A nanobody against the CRISPR Cms protein Csm2

The binder covers a helical face of Csm2, where tyrosines and a proline offer flat, largely nonpolar surfaces with charged side chains around them. All structures and binding effects here are predicted by computation, and none is measured.

Target sequence: MMNGRQEKFKKIKELKKLIDQHKGLEHINLKELLKPEGGFAKEIVREAGLTISQLRKIFAEFKAIYHKYNKNPDEAKYQMYKLYPLIQYQINRDVIEKEFGYLIFSILDSLDSNPTEQNFKRTMDFMEALVAYAKTKA

Starting nanobody: QVKLEESGGGLVQAGGSLRLSCAASGRTSSIYMMGWFRQTPGKERELVAAIFLKYGRTHYADSVKGRFTISRDNAKSTVYLQMNSLKPEDTAVYYCAAFLRREYEFYWGPGTQVTVSS

Predicted complex (target, then binder):
Amino acid sequence: MMNGRQEKFKKIKELKKLIDQHKGLEHINLKELLKPEGGFAKEIVREAGLTISQLRKIFAEFKAIYHKYNKNPDEAKYQMYKLYPLIQYQINRDVIEKEFGYLIFSILDSLDSNPTEQNFKRTMDFMEALVAYAKTKA
Amino acid sequence: QVKLEESGGGLVQAGGSLRLSCAASGRTSSIYMMGWFRQTPGKERELVAAIFLKYGRTHYADSVKGRFTISRDNAKSTVYLQMNSLKPEDTAVYYCAAFLRREYEFYWGPGTQVTVSS
């Protein structure tokens, strides 16, 4: 109750800062991103109270982007740009926590500014981990 | 920073047409997306149509595809929603919206009532 919101989103804020500083997920240690004990993905699911329902829509959008970015980069870019207002609207409706929404914006910004294969792949790995950990949380 | 002004709402019989307009003023060069949401009492606002201004791409809710068309005036920061083949379930308050990507903010007009009678 006291300062719980600041403490609650510690891992989200930490990862967002790293993404912004390093222009994406590609330079983040894969183990620290994905591991079940103290790793970013699992702790972020816990911190933001992420559910399967919340994540399925976001995951489907990133999956579509990942499959298109090589074959049809213009369409993939549009699909990425479309996500900004869609995510913000979910924040405004209290469907997702704003801290998680802002993390997603940082990932999108990094894919826009640093569109490397490794950055896209790490983003997809992270999204898959979020879904996996949301499925196993009680 | 951005101010939106809607016009064109009113009462119309089912099967009829209306054209909504939304004029933007202020920092209009920063607008990423303009569009229309609608709301009935007791429900959340739902997206109806959007245009991504830099790319010229449009998006429509499934319930309005083929009946509604969003367009823009290149000389003005104005978007239009042409609503054809109107149905009673299209009755709602229609809100113009603008989204600014850098601020991650929506700006809203005051809303205009559209009423479709059977």
């Amino acid at each position: 109750m006291m300062n719980g919101r600041q403490e609650k989103f510690k891992k989200i804020k930490e990862l967002k800062k790293l993404i912004d500083q390093h222009k994406g997920l590609e330079h983040i240690n894969l183990k620290e991103l994905l591991k079940p004990e103290g790793g970013f993905a699992k702790e972020i699911v816990r911190e933001a109270g992420l559910t399967i329902s919340q994540l399925r829509k976001i995951f489907a959008e990133f999956k579509a982007i990942y499959h298109k970015y090589n074959k049809n980069p213009d369409e993939a870019k549009y699909q990425m740009y479309k996500l900004y207002p869609l995510i913000q609207y979910q924040i405004n409706r209290d469907v997702i926590e704003k801290e998680f929404g802002y993390l997603i914006f940082s990932i999108l910004d990094s894919l826009d500014s640093n569109p490397t294969e490794q950055n896209f792949k790490r983003t997809m790995d992270f999204m898959e981990a979020l879904v996996a950990y949301a499925k196993t949380k009680a | 920073q951005v101010k939106l002004e809607e016009s064109g709402g009113g009462l119309v019989q089912a099967g009829g047409s209306l054209r909504l307009s939304c004029a933007a003023s202020g920092r209009t060069s920063s607008i990423y997306m303009m569009g229309w949401f609608r709301q009935t009492p007791g429900k959340e606002r739902e997206l109806v149509a959007a245009i991504f201004l830099k790319y010229g791409r449009t998006h429509y809710a499934d319930s309005v595809k083929g009946r509604f068309t969003i367009s823009r005036d290149n000389a003005k920061s104005t978007v239009y929603l042409q609503m054809n083949s109107l149905k009673p379930e299209d009755t709602a308050v229609y809100y113009c919206a603008a989204f600014l990507r850098r601020e991650y903010e929506f700006y809203w007009g005051p809303g205009t009532q559209v009423t479709v009678s059977s």

Numbering is sequential along each chain rather than by antibody convention. Each candidate is made from, and compared with, the best design so far, called the incumbent.

1. The binder's CDR2 residue Arg57 forms a salt bridge with target Glu75 and lies against Tyr78, while its CDR3 residue Phe99 rests on target Tyr84, Pro85 and Gln88. What do p.Arg57Leu and p.Phe99His do? Prediction: computed binding goes down sharply, with no reliable placement of the binder. Leucine cannot pair with glutamate, and histidine is smaller and more polar than phenylalanine, so either swap could be responsible.

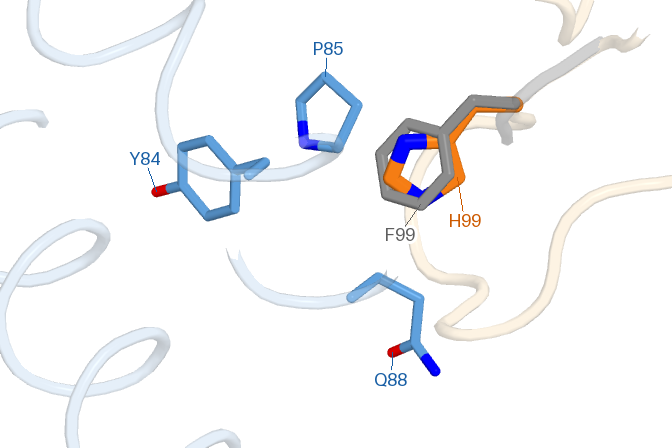
The p.Phe99His swap, laid onto the incumbent's pose near Tyr84, Pro85 and Gln88, with the old side chain gray, the new one orange and target residues blue. In every panel, a dashed line is a polar contact in that particular model; a bond that most other predictions lack is treated as absent in the text.

2. Binder Tyr55 in CDR2 touches target Tyr81, and binder Tyr104 in CDR3 touches target Phe105. How do p.Tyr55Trp and p.Tyr104Arg fare? Prediction: computed binding goes up, and this candidate becomes the incumbent. Trp55 spreads across target Lys77, Tyr78 and Tyr81, while Arg104 stays on Phe105 and adds a salt bridge to Asp109. Broader packing, the charge pair or both may explain the gain.

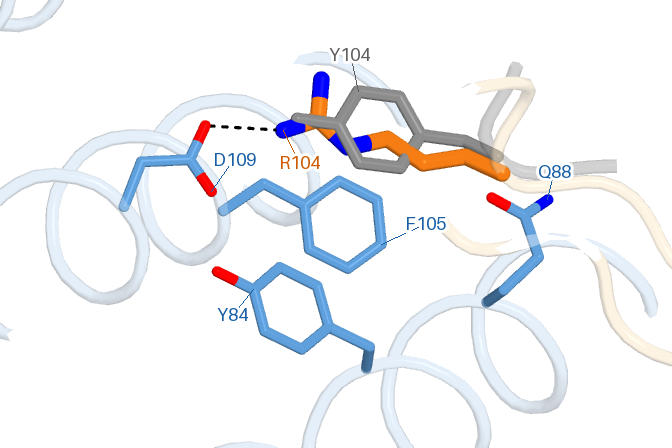
The p.Tyr104Arg swap with target Tyr84, Gln88, Phe105 and Asp109.

3. Binder Phe106 in CDR3 covers target Pro85, Gln88 and Tyr89, next to Phe99's patch around Tyr84. What follows from p.Phe99Ile with p.Phe106Tyr? Prediction: the pair is expected to hurt badly, and the complex cannot be modelled with confidence. Isoleucine lacks a flat ring, and tyrosine's hydroxyl may be hard to accommodate in a snug site.

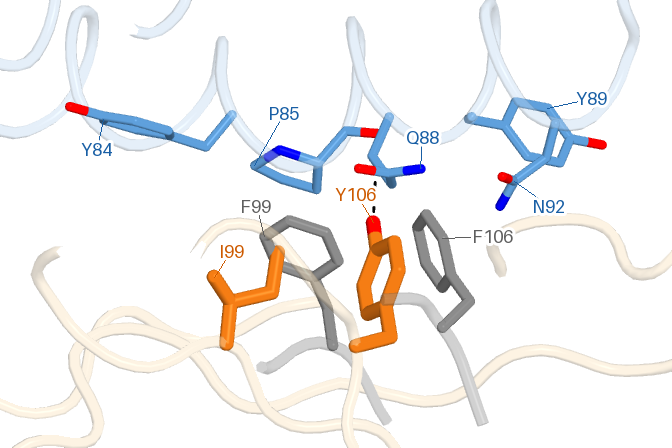
The p.Phe99Ile and p.Phe106Tyr swaps with target Tyr84, Pro85, Gln88 and Tyr89.

4. What if p.Arg57Gly and p.Phe99Leu replace the binder's partners for target Glu75 and Pro85, respectively? Prediction: this is computed to be strongly unfavorable, with no dependable pose. Glycine removes the charged side chain altogether, and leucine, though hydrophobic, may not reproduce a ring's fit against proline.

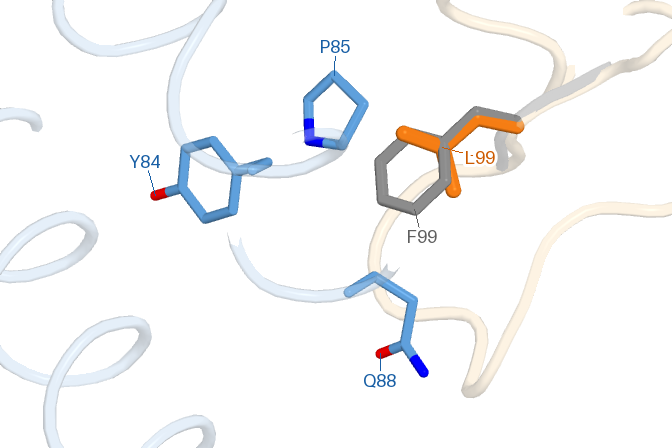
The p.Phe99Leu swap on the incumbent's pose, with target Tyr84, Pro85 and Gln88.

5. Binder Arg57 touches target Tyr78 as well as Glu75. How does p.Arg57Tyr do alongside p.Phe99Leu, again at the Pro85 patch? Prediction: computed binding falls far below the incumbent's, and the placement is uncertain. Tyrosine could in principle stack on Tyr78, but it offers no positive charge. Leu99, shared with the previous candidate, could also account for both results.

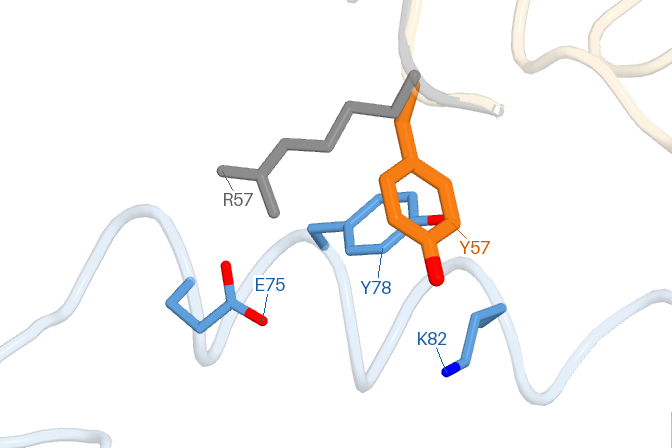
The p.Arg57Tyr swap on the incumbent's pose, with target Glu75, Tyr78 and Lys82.

6. With Phe99 left alone, what comes of p.Arg57Gly beside target Glu75 and p.Phe106His over target Pro85, Gln88 and Tyr89? Prediction: a large loss is expected, and no convincing complex emerges. Keeping Phe99 is evidently not enough, which suggests that the salt bridge, Phe106's nonpolar ring or both matter too.

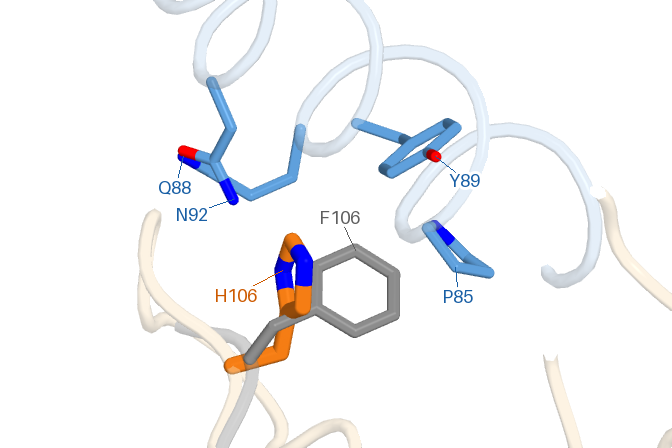
The p.Phe106His swap on the incumbent's pose, with target Pro85, Gln88, Tyr89 and Asn92.

7. Binder Tyr32 in CDR1 leans on target Tyr81 and hydrogen-bonds to its backbone, while Trp55 spans target Lys77, Tyr78 and Tyr81. What is the effect of p.Tyr32His with p.Trp55Ile? Prediction: the swaps are expected to help, and both are carried forward. His32 retains Tyr32's contacts and also touches Pro85, while Ile55 holds Tyr78 and Tyr81 but releases Lys77. Binder Arg104 gains target Tyr102, loses its Asp109 bridge and comes near the similarly charged Lys16. These mixed changes do not clearly explain the improvement.

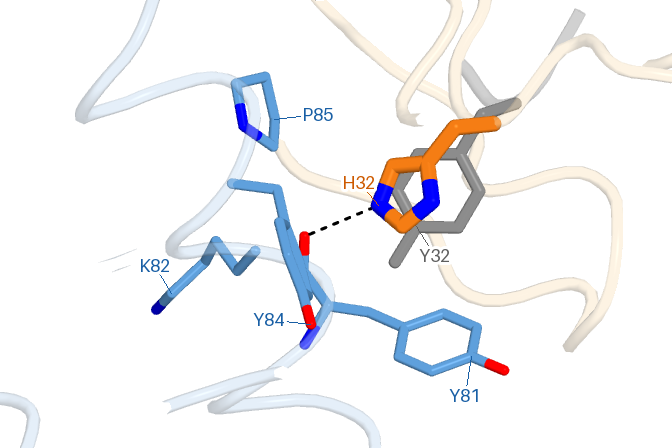
The p.Tyr32His swap with target Tyr81, Lys82, Tyr84 and Pro85.

8. The binder's CDR3 phenylalanines both touch target Pro85 and Gln88. Where do p.Phe99Glu and p.Phe106His lead? Prediction: computed binding goes down steeply, without a trustworthy pose. Burying a carboxylate costs it its surrounding water, and histidine adds further polarity, so the pair probably suits this patch poorly.

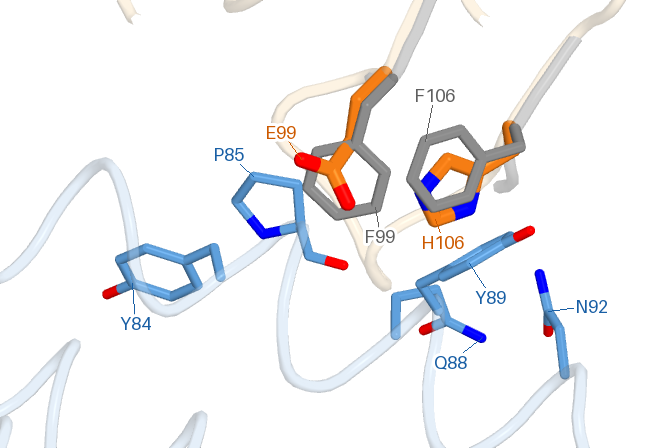
The p.Phe99Glu and p.Phe106His swaps on the incumbent's pose, with target Tyr84, Pro85, Gln88 and Tyr89.

9. Binder Phe52 in CDR2 sits against target Tyr78, Lys82 and Pro85. Binder Arg101 in CDR3 packs against and hydrogen-bonds to target Tyr84, and pairs with Asp109 and Asp112. What about p.Phe52Gln with p.Arg101Asp? Prediction: they are computed to be very unfavorable, leaving the binder's position unresolved. Aspartate would face like charges, and glutamine gives up aromatic packing.

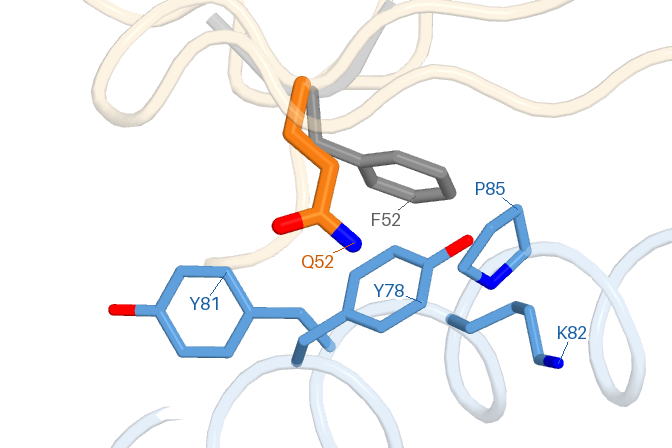
The p.Phe52Gln swap on the incumbent's pose, with target Tyr78, Tyr81, Lys82 and Pro85.

10. Binder Phe52 and Phe106 both border target Pro85, one reaching Tyr78 and the other Tyr89. What happens with p.Phe52Asn and p.Phe106Gly? Prediction: computed binding drops heavily, and no pose is credible. Losing both rings likely leaves much of this nonpolar surface uncovered, and glycine may also loosen the loop.

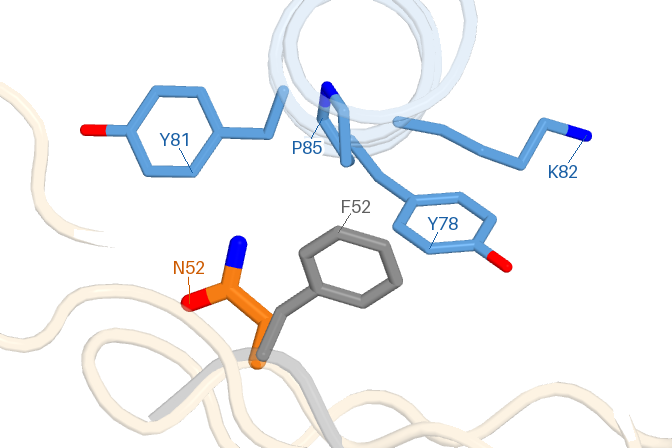
The p.Phe52Asn swap on the incumbent's pose, with target Tyr78, Tyr81, Lys82 and Pro85.

11. Next to Arg57, the partner of target Glu75, binder Thr58 only grazes target Tyr78. How do p.Arg57Thr and p.Thr58Phe compare with the incumbent? Prediction: they are expected to hurt greatly. Thr57 still touches Tyr78 and Phe58 makes a backbone hydrogen bond with it, but the Glu75 salt bridge is gone. That loss is a plausible cause, although Phe58 may contribute.

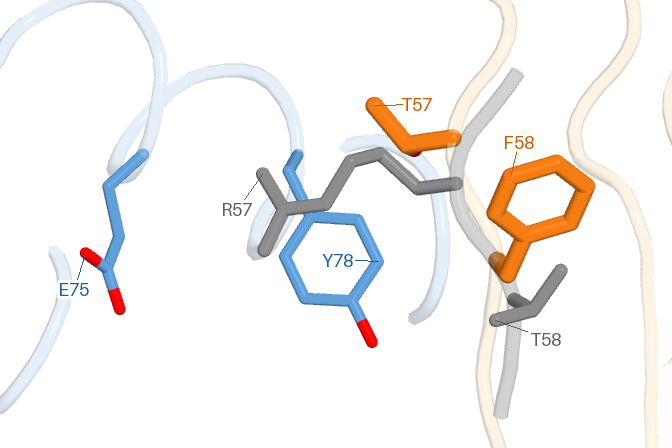
The p.Arg57Thr and p.Thr58Phe swaps with target Glu75 and Tyr78.

12. Binder Ile55 lies on target Tyr78 and Tyr81, and Phe52 on Tyr78, Lys82 and Pro85. What do p.Phe52Thr and p.Ile55Arg bring? Prediction: computed binding goes far down, with no settled arrangement of the chains. Threonine may be too small and polar here, and arginine brings positive charge toward a helix carrying Lys77 and Lys82.

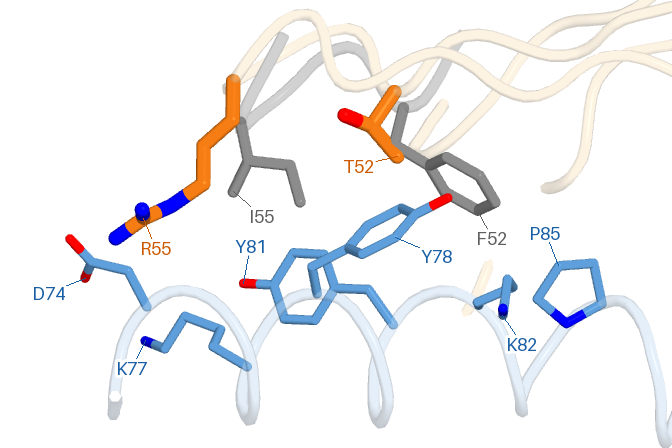
The p.Phe52Thr and p.Ile55Arg swaps on the incumbent's pose, with target Lys77, Tyr78, Tyr81, Lys82 and Pro85.

13. Binder Gly56 in CDR2 has no lasting target contact, whereas Arg101 engages target Tyr84, Asp109 and Asp112. What results from p.Gly56Asn and p.Arg101Lys? Prediction: the pair is computed to be favorable, giving a new incumbent. Asn56 makes no lasting contact either. Lys101 keeps the Tyr84 packing and Asp109 bridge but loses the hydrogen bond and Asp112. The contacts therefore do not explain the gain.

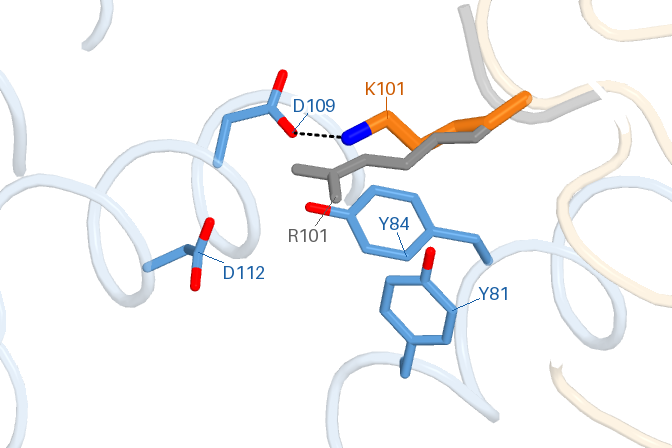
The p.Arg101Lys swap with target Tyr81, Tyr84, Asp109 and Asp112.

14. Binder Phe52 now touches target Tyr78, Tyr81, Lys82 and Pro85, and Thr58 still brushes Tyr78. What do p.Phe52Ile and p.Thr58Ala change? Prediction: computed binding stays about level, and the incumbent remains. Ile52 keeps only Tyr81 and Lys82, Ala58 skims Tyr78, and binder His59 moves against Tyr78, perhaps compensating. Unlike the polar replacements, isoleucine preserves hydrophobic character, which may be why it is tolerated.

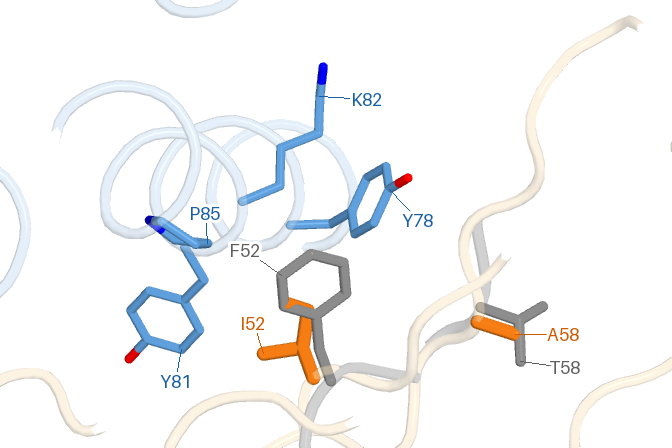
The p.Phe52Ile and p.Thr58Ala swaps with target Tyr78, Tyr81, Lys82 and Pro85.

15. Binder Glu105 in CDR3 has no persistent target partner, and Thr58 is marginal at target Tyr78. What is the outcome of p.Thr58Ala with p.Glu105Lys? Prediction: little change in binding is expected, and neither swap is kept. Ala58 remains marginal and Lys105 finds no steady partner, so the charge reversal probably lies outside the working interface.

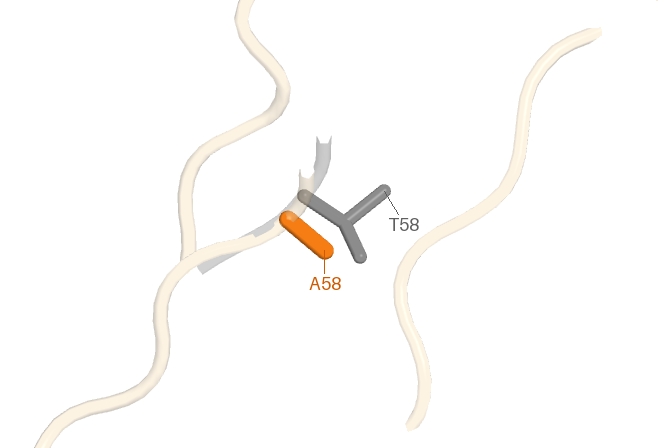
The p.Thr58Ala swap, with no target residue near enough to draw.

16. How do p.Phe52Trp, on the target patch from Tyr78 to Pro85, and p.Thr58Ser, at the fringe of Tyr78, perform? Prediction: computed binding goes down. Trp52 keeps Phe52's contacts and hydrogen-bonds to the backbone of Tyr81, while Ser58 gains a backbone hydrogen bond with Tyr78. These additions do not account for a decline, though the larger ring may fit with some strain.

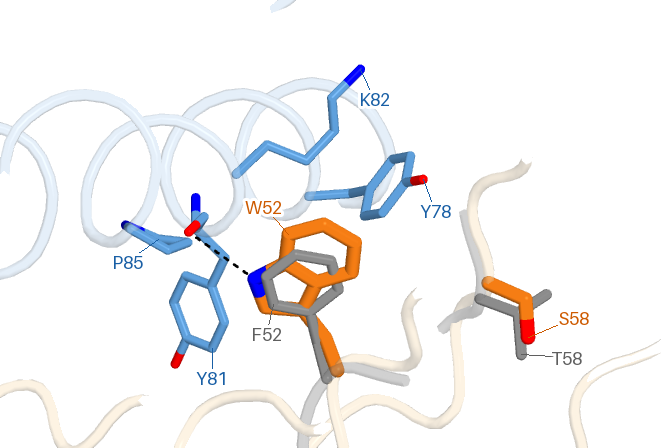
The p.Phe52Trp and p.Thr58Ser swaps with target Tyr78, Tyr81, Lys82 and Pro85.

17. Binder Arg57 still pairs with target Glu75, and Phe99 still covers target Tyr84, Pro85 and Gln88. What do p.Arg57Trp and p.Phe99Met yield? Prediction: they are computed to be highly unfavorable, with the pose in doubt. Tryptophan supplies bulk without charge, and flexible methionine may be a poor substitute for a rigid ring.

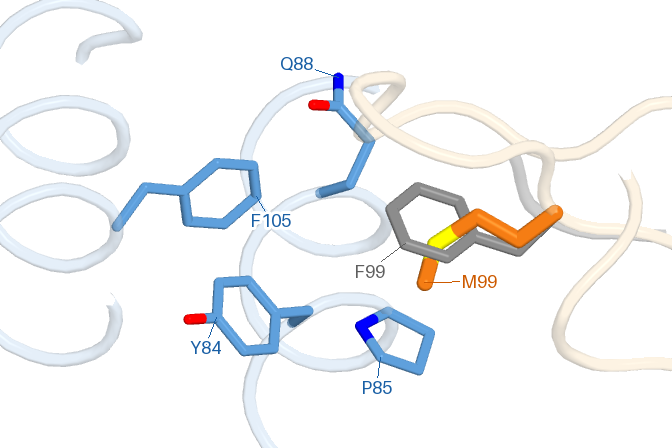
The p.Phe99Met swap on the incumbent's pose, with target Tyr84, Pro85, Gln88 and Phe105.

The best design overall is candidate 13, carrying p.Tyr32His, p.Tyr55Ile, p.Gly56Asn, p.Arg101Lys and p.Tyr104Arg. Its predicted binding is far better than the starting nanobody's, and its interface is modelled with confidence.

Final nanobody: QVKLEESGGGLVQAGGSLRLSCAASGRTSSIHMMGWFRQTPGKERELVAAIFLKINRTHYADSVKGRFTISRDNAKSTVYLQMNSLKPEDTAVYYCAAFLKREREFYWGPGTQVTVSS

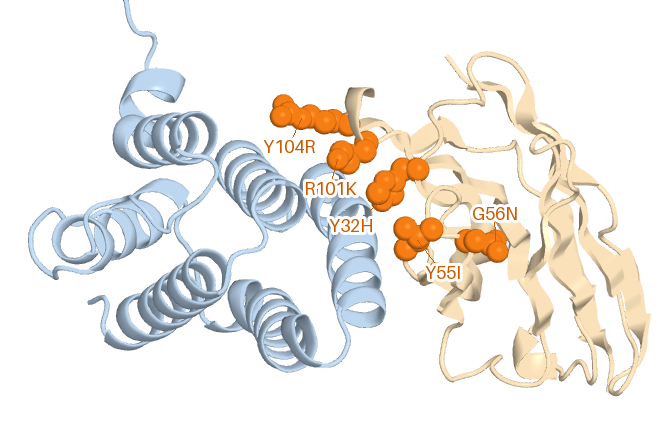
The whole final complex, with the target pale blue, the binder pale orange and side chains that differ from the start as orange spheres.

What, then, does this target want? The predictions favor a hydrophobic center, with binder Phe99 and Phe106 over target Pro85 and Gln88, and framework Phe37 and Trp108 against target Tyr89. Binder position 52 appears to need a medium-sized nonpolar side chain, phenylalanine or isoleucine. Binder His32 and Ile55 suit the surface around target Tyr81.

Around that center they favor complementary charges: binder Arg57 for target Glu75, a positive residue at 101 for target Asp109, and the unchanged framework Glu44 for target Arg93. Binder Arg104 lies on target Tyr102 and Phe105, while positions 58 and 105 seem to tolerate at least the alanine and lysine tried there.

The predictions weigh against replacing Arg57, Phe99 or Phe106, making position 52 polar, or putting an acid at 101. Because every swap comes with a partner, these preferences are inferred from patterns across candidates rather than from isolated changes.